Designing a minibinder against a Halocatena DUF5783 family protein

The surface that the binder covered was a mostly helical face of a DUF5783 family protein from Halocatena, where aromatic and aliphatic side chains lay among charged and polar ones. The binder was a helical miniprotein of 72 residues. All structures and binding effects described here were model predictions, and experiments might tell a different story.

Target sequence: MTEFDPERFEDKYVHYFPELQEAYKRAFETMNEQYDSQLIHAIDQQVLNESEPFYDDGFTIELPEDPTERVSGVVVSDDKVDRVLDRYVTELRRELAAVFDLEPTEDQHEK

Starting binder sequence: SSEEEFEEIMEFMEEILEEAKKIGNDELAEKAERMMENLKKSYKKGFLHSHGLAKFVEKVLELKEELFKESQ

Predicted structure:
Amino acid sequence: MTEFDPERFEDKYVHYFPELQEAYKRAFETMNEQYDSQLIHAIDQQVLNESEPFYDDGFTIELPEDPTERVSGVVVSDDKVDRVLDRYVTELRRELAAVFDLEPTEDQHEK
Amino acid sequence: SSEEEFEEIMEFMEEILEEAKKIGNDELAEKAERMMENLKKSYKKGFLHSHGLAKFVEKVLELKEELFKESQ
């Protein structure tokens, strides 16, 4: 298990690049097993490829502007893309916590 | 290709590392070494794809700019 230091996460591309890559892969695999593969690939490549994780008493994921509008090449409603993207972001936050052996944070309290 | 990207980034970082050592900036040399080791880990796992790679390269360029300012 990699020891997690919030100060080092402020410089995450120096300290934690392999962990970031692993968390993104695990989230992709989990989502790809639960949802339509073409949609998950599109979200991963067209939205999450430009995302940025941050840590402040829990992980958050910064998305590019207009993330739903970036998703193309799939035949689904914008509402469906929004819901699946929200679920994917939740899973990515979970996987980030897992690669650093941290407990799920405040979002788990809200259900 | 991801192999070409990996090799190009590694070569660029090797230059940064050698210059950091030459000017005696141990902190920058350590960062460069750590980033190179981490890039190798991701590449060996087969995960070196576009997730965060652009941000990683931006950080590499920041290190290069730091070297330039110290070497003026």

At the start, the binder's second and third helices lay across the target's Y13, V14, F17 and P18, with salt bridges to its D11 and E22. The loop between those helices reached toward the target's K25. Each round made one or more swaps in the best design so far and was compared with it.

Round 1. The first swaps were R34->E/F47->N/H49->L. Binder R34, in the second helix, had rested against target V14 and H15, while in the loop F47 had leaned on target K25 and H49 had grazed target Q21. Predicted affinity increased, and all three were carried forward. E34 formed a salt bridge with target R8 and a hydrogen bond to H15, N47 hydrogen-bonded to target Q21 and K25, and L49 found no lasting partner. Better matching of charge and polarity may have outweighed the loss of the salt bridge to target E22, but no single swap could be credited.

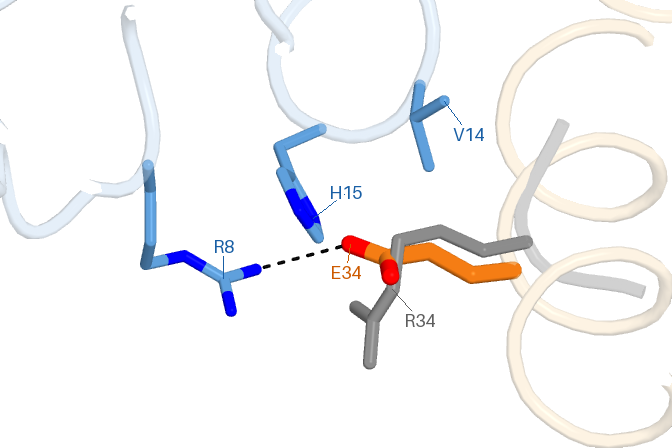
R34->E beside target R8, V14 and H15, with the old side chain in gray, the new one in orange and target residues in blue. In every panel, a dashed line is a polar contact in that particular model; some don't hold up in repeat predictions, and the text doesn't count them.

Round 2. K45->P/N47->Y changed the end of the second helix and the loop. Binder K45 had only brushed target E22 and K25, whereas N47 had hydrogen-bonded to Q21 and K25. The calculation disfavored the pair, and it was dropped. Neither new residue kept a steady contact, and binder K44 came close to the like-charged target K25. The lost hydrogen bonds, or strain from a proline in a helix, could have been responsible.

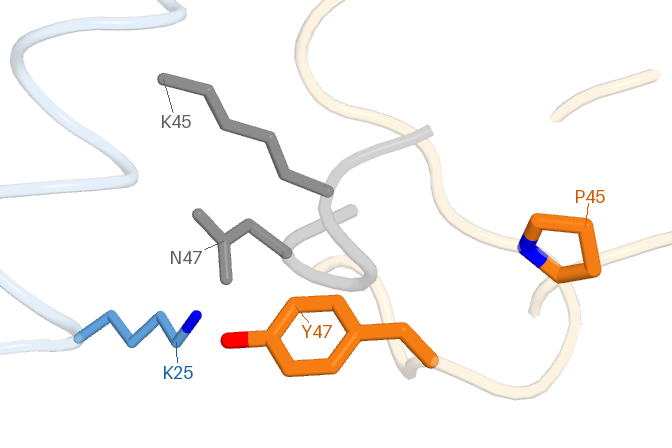
K45->P/N47->Y near target K25, with the old binder laid onto the new pose.

Round 3. H51->F came next, in the third helix. The histidine had touched target Y24 and N49 and made hydrogen bonds with target Q21 and L48. Predicted affinity was essentially unchanged, so histidine stayed. F51 lay against target Y24 and P53 and used its backbone to bond to Q21 and N49, while binder K31 lost its salt bridge to target D11. Added nonpolar contact may have roughly offset the lost polar interactions.

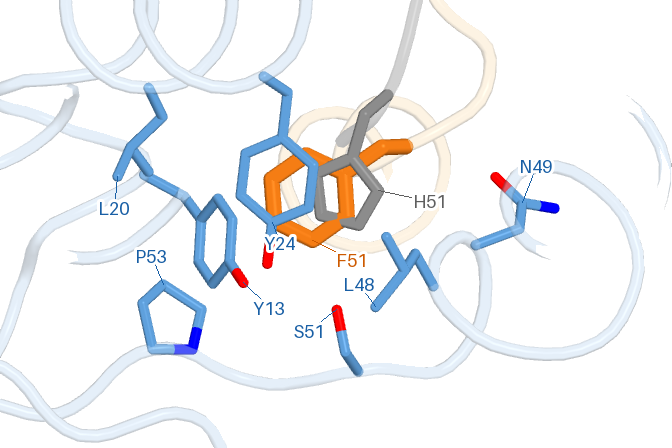
H51->F among target Y13, L20, Y24, L48, N49, S51 and P53.

Round 4. E34->F replaced the glutamate that had paired with target R8 and hydrogen-bonded to H15. The predicted effect was neutral, and E34 remained. The phenylalanine still sat against target H15, and binder K45 regained its salt bridge to target E22. The bridge to R8 thus seemed dispensable, at least when other contacts could compensate.

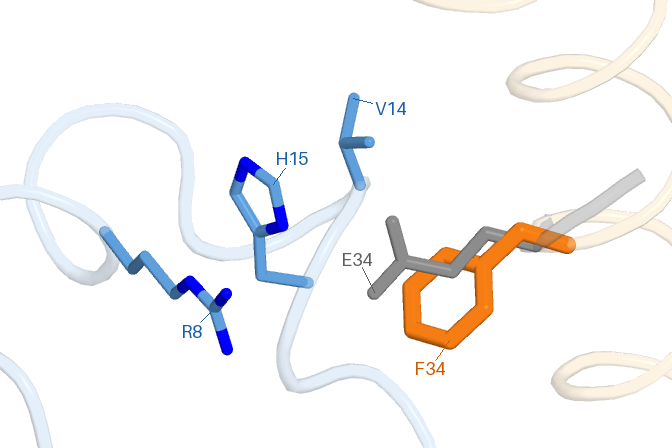
E34->F beside target R8, V14 and H15.

Round 5. F56->L altered a third-helix residue that had rested on target F17. The calculation showed no real preference, and F56 was retained. Leucine reached the same target ring, which suggested that this contact called for a hydrophobic side chain but not necessarily an aromatic one.

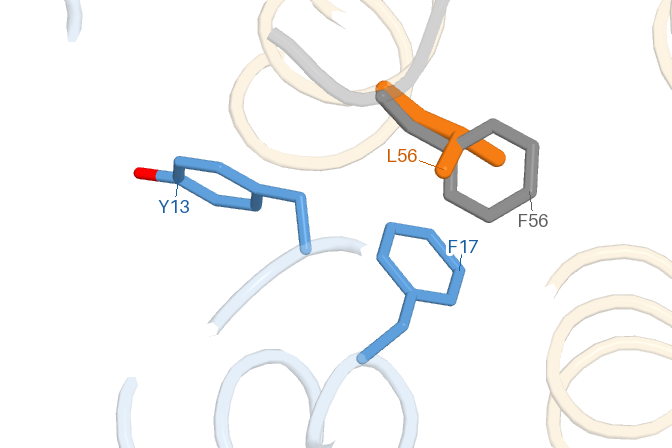
F56->L next to target Y13 and F17.

Round 6. G52->N added a side chain in the third helix, where glycine had made only glancing contact with target Y13 and F17. Predicted affinity held about level, and the swap was not kept. N52 hydrogen-bonded to target Y13 and touched L20, while binder H51 lost its backbone bond to target Q21. There was evidently room here, though the cost of burying a polar amide may have canceled the gain.

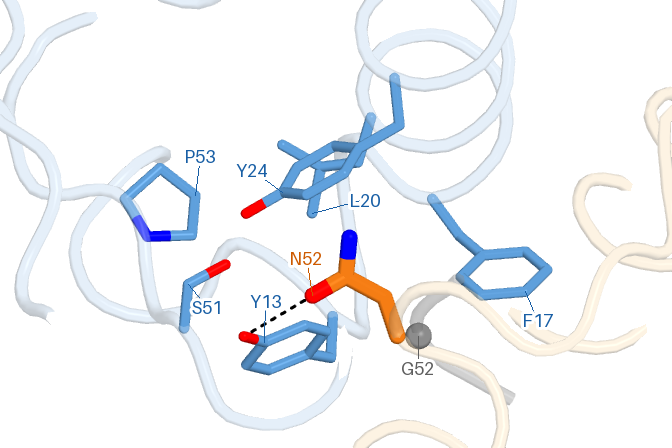
G52->N among target Y13, F17, L20, Y24, S51 and P53.

Round 7. E34->D/L53->M/K55->L spanned both contacting helices. Binder E34 had engaged target R8 and H15, L53 had skimmed F17, and K55 had lain along Y13 while forming a salt bridge with target E52. This design was expected to be a much weaker binder and was discarded. It could not be placed reliably on the target, so there were no trustworthy contacts to explain the result. Shortening one charged side chain while removing another was a possible cause.

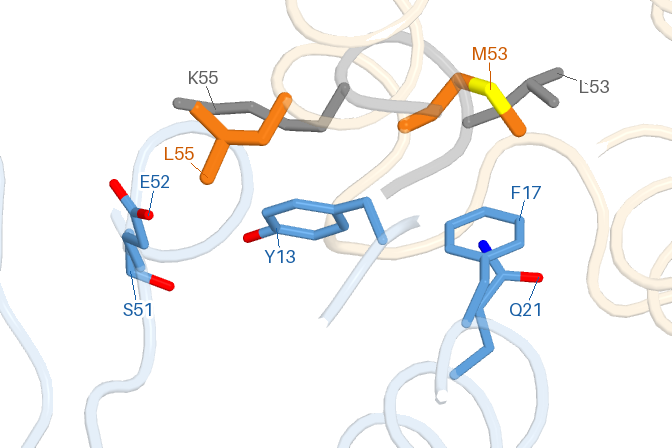
L53->M/K55->L with target Y13, F17, Q21, S51 and E52.

Round 8. H51->Y returned to the histidine that touched target Y24 and N49 and bonded to target Q21 and L48. Predicted affinity rose, and Y51 joined the best design so far. The tyrosine lay against target Y13, Y24, N49 and S51, hydrogen-bonding to Y13 and to the backbone of S51. Since phenylalanine had made no difference, the likely advantage was the hydroxyl, which let a large ring satisfy polar neighbors too.

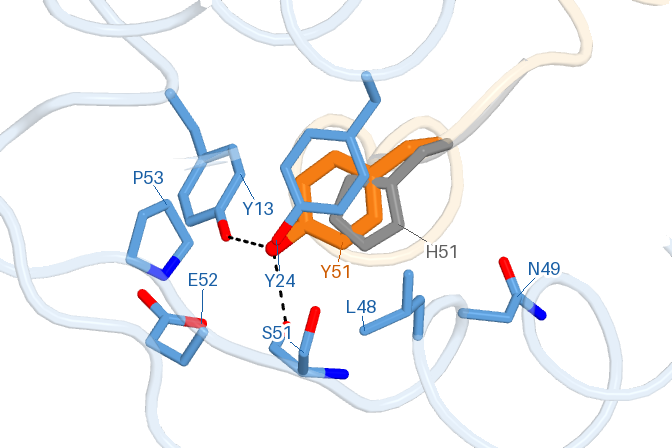
H51->Y among target Y13, Y24, L48, N49, S51, E52 and P53.

Round 9. K59->R exchanged one positive residue for another in the third helix, where the lysine had formed a salt bridge with target D11 and touched V14. The predicted effect was positive, and R59 was carried forward. Arginine had the same partners, so the contacts alone did not explain the gain. Its broad guanidinium group may have met the carboxylate with better geometry.

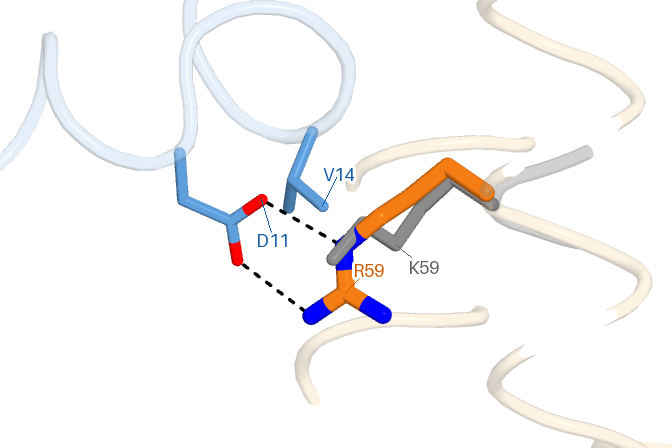
K59->R beside target D11 and V14.

Round 10. K31->M removed a charge from the second helix, where the lysine had also paired with target D11 and touched V14. Predicted affinity hardly moved, and K31 stayed. Methionine kept the V14 contact without the salt bridge. With binder R59 already serving target D11, another positive partner perhaps added little, although new hydrogen bonds elsewhere could also have masked a loss.

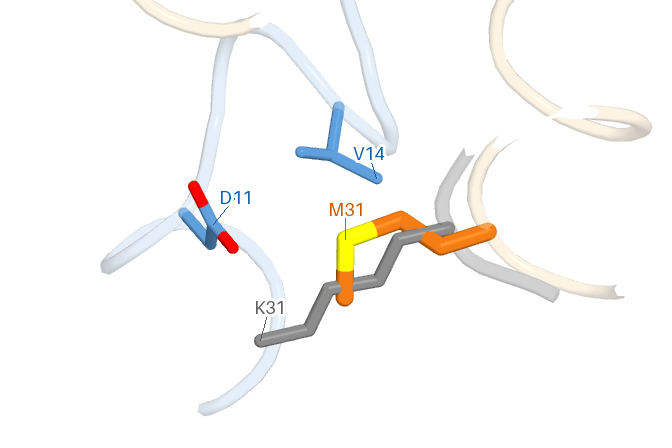
K31->M beside target D11 and V14.

Round 11. L53->W enlarged a third-helix residue that had scarcely reached target F17. The design was expected to bind about as well as before, so leucine was kept. Tryptophan did settle against F17, but binder K55 lost its salt bridge to target E52 and Y51 drew away from target S51. The extra bulk seemed to trade one contact for others.

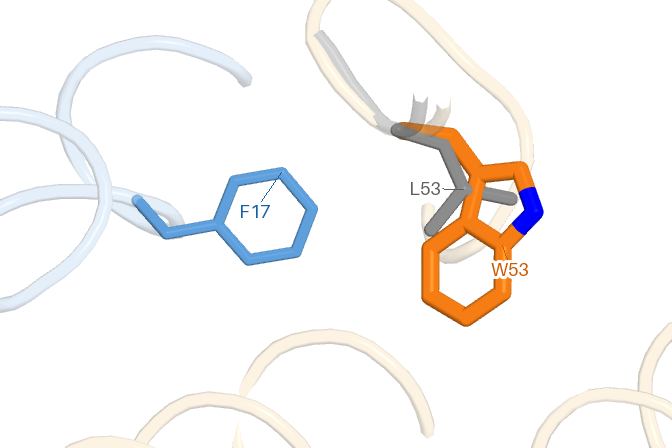
W53 from the L53->W swap against target F17.

Round 12. K31->R/F56->V/R59->G changed both binder residues that paired with target D11 and touched V14, along with the phenylalanine resting on target F17. Predicted affinity fell sharply, and the set was rejected. R31 preserved its predecessor's contacts and V56 still met F17, but G59 lost D11 and V14 and merely grazed target Y13. Removing the arginine was the likeliest cause, though glycine and valine both suit helices poorly and the swaps were not separated.

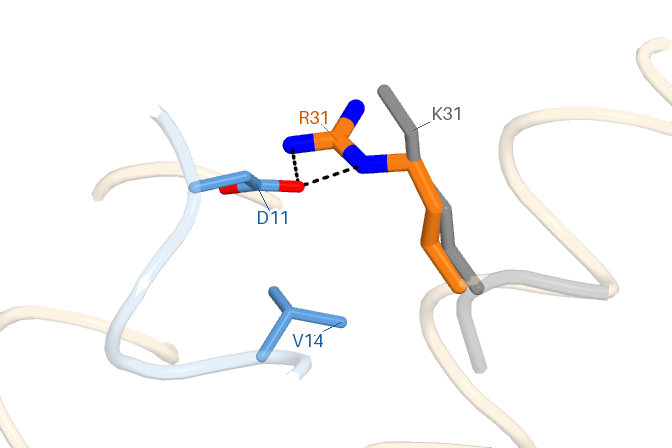
K31->R beside target D11 and V14.

Round 13. L49->I/G52->L altered the loop and the nearby third helix. Binder L49 had made no lasting contact, and G52 had only brushed target Y13 and F17. The calculation favored the pair, which was carried forward. I49 lay against target Q21, Y24 and K25 and bonded to Q21 through its backbone, while L52 nestled against L20, Q21 and Y24. The backbones of binder G46 and N47 now bonded to target K25, and Y51 gave up its bond to target Y13. Covering this patch with nonpolar side chains probably helped, though the share of each swap was unknown.

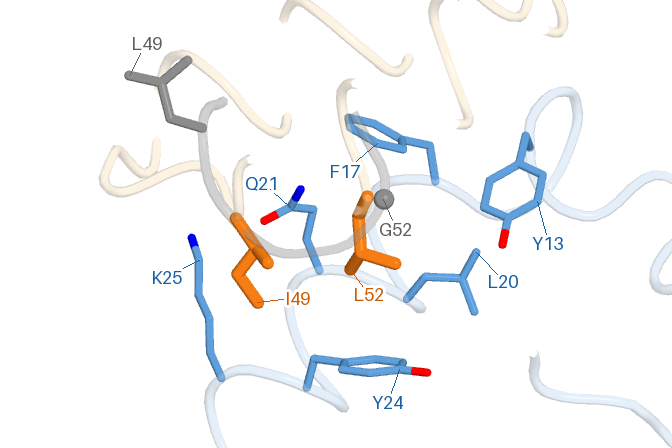
L49->I/G52->L against target Y13, F17, L20, Q21, Y24 and K25.

Round 14. The next pair was L39->M/Y51->I. Binder L39, in the second helix, had lightly touched target F17, while Y51 by then contacted target Y24, D44, L48 and N49 and hydrogen-bonded to D44. Predicted affinity decreased, and neither swap was kept. M39 reached F17, but I51 retained only target N49, and several polar contacts elsewhere disappeared. Losing the tyrosine's ring and hydroxyl probably outweighed anything methionine added.

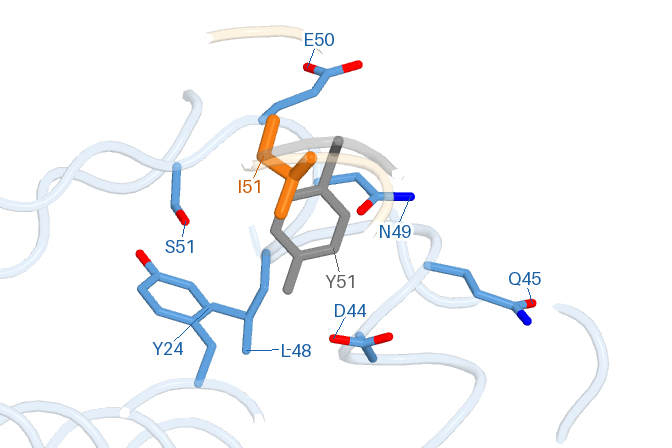
Y51->I among target Y24, D44, Q45, L48, N49, E50 and S51.

Round 15. G46->E/L52->W replaced the loop glycine whose backbone bonded to target K25 and the leucine lying against target L20, Q21 and Y24. The predicted effect was negative, so both were dropped. W52 kept those neighbors and added target Y13 and P53, but E46 found no steady partner, and the backbone bonds from binder positions 46 and 47 to K25 vanished. The loop may have needed glycine's flexibility, or the bulky tryptophan may have displaced it.

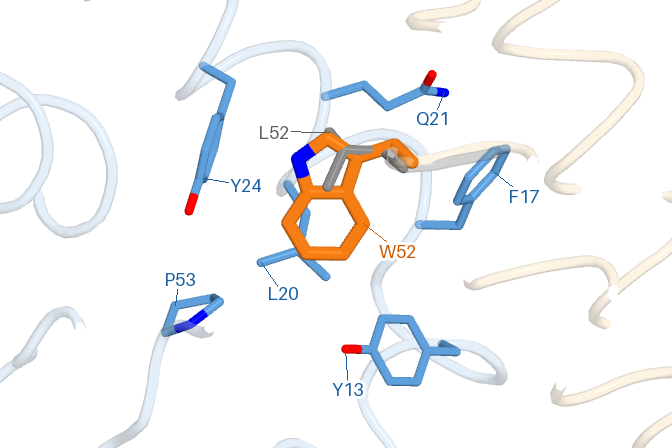
L52->W among target Y13, F17, L20, Q21, Y24 and P53.

Round 16. K31->L/E34->R/K55->F changed the binder residues that formed salt bridges with target D11, R8 and E52, respectively. The result was expected to be a weaker binder and was set aside. L31 only skimmed target V14 and H15, F55 kept the contact with Y13, and R34 touched H15 but sat near the like-charged R8. The bridges at positions 31 and 34 had each been expendable alone, so the cost plausibly came from their combined loss, the new repulsion or the missing charge at 55.

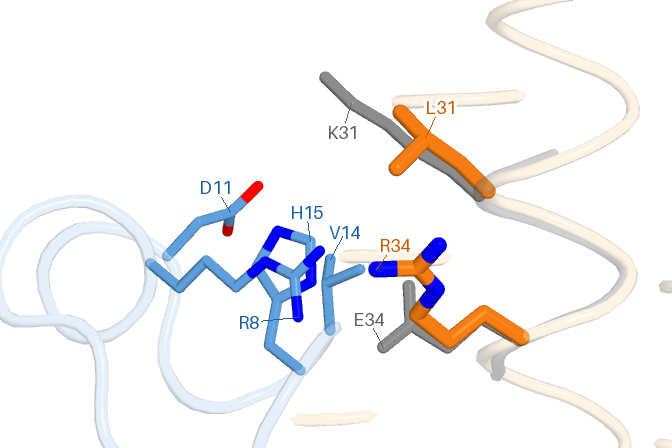
K31->L/E34->R with target R8, D11, V14 and H15.

The best design overall emerged from round 13 and differed from the start by R34->E/F47->N/H49->I/H51->Y/G52->L/K59->R. It was expected to be a much stronger binder than the starting design, and its interface was modelled with confidence.

Final binder sequence: SSEEEFEEIMEFMEEILEEAKKIGNDELAEKAEEMMENLKKSYKKGNLISYLLAKFVERVLELKEELFKESQ

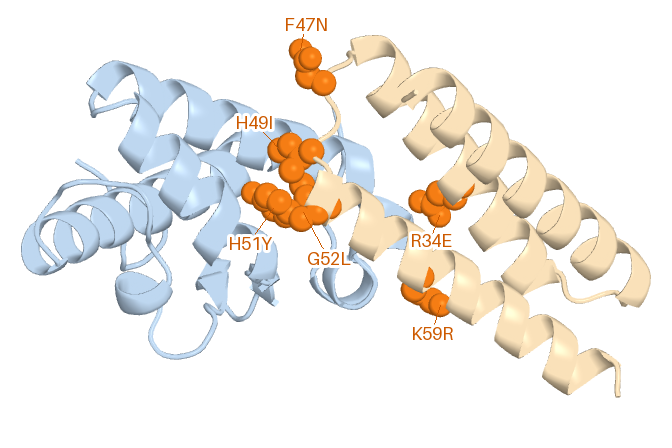
The whole final complex, with the target in pale blue, the binder in pale orange and the side chains that differ from the start as orange spheres.

For this target, the predictions favored a nonpolar center with matched charges around it. Binder M35 covered target V14, N38 bonded to the backbone of V14 and H15, and L53 and F56 covered F17, with leucine serving equally well at 56. Around target L20, Q21 and Y24, the calculation preferred medium-sized aliphatic side chains at binder positions 49 and 52, tested together, and a tyrosine at 51, offering both a ring and a hydroxyl. Binder G46 and N47 held target K25 through their backbones.

Among the charges, arginine was favored at binder position 59, facing target D11. K31, E34 and K55 complemented target D11, R8 and E52, although the first two could each be exchanged for a suitable nonpolar residue without predicted loss. The disfavored designs all carried several swaps, so their warnings were less specific: avoid stripping the side chain from 59, removing the ring at 51, disturbing the loop, placing positive charge near target R8 or K25, or giving up several salt bridges at once. Tryptophan brought no predicted benefit in either design that carried it, despite touching more of the target.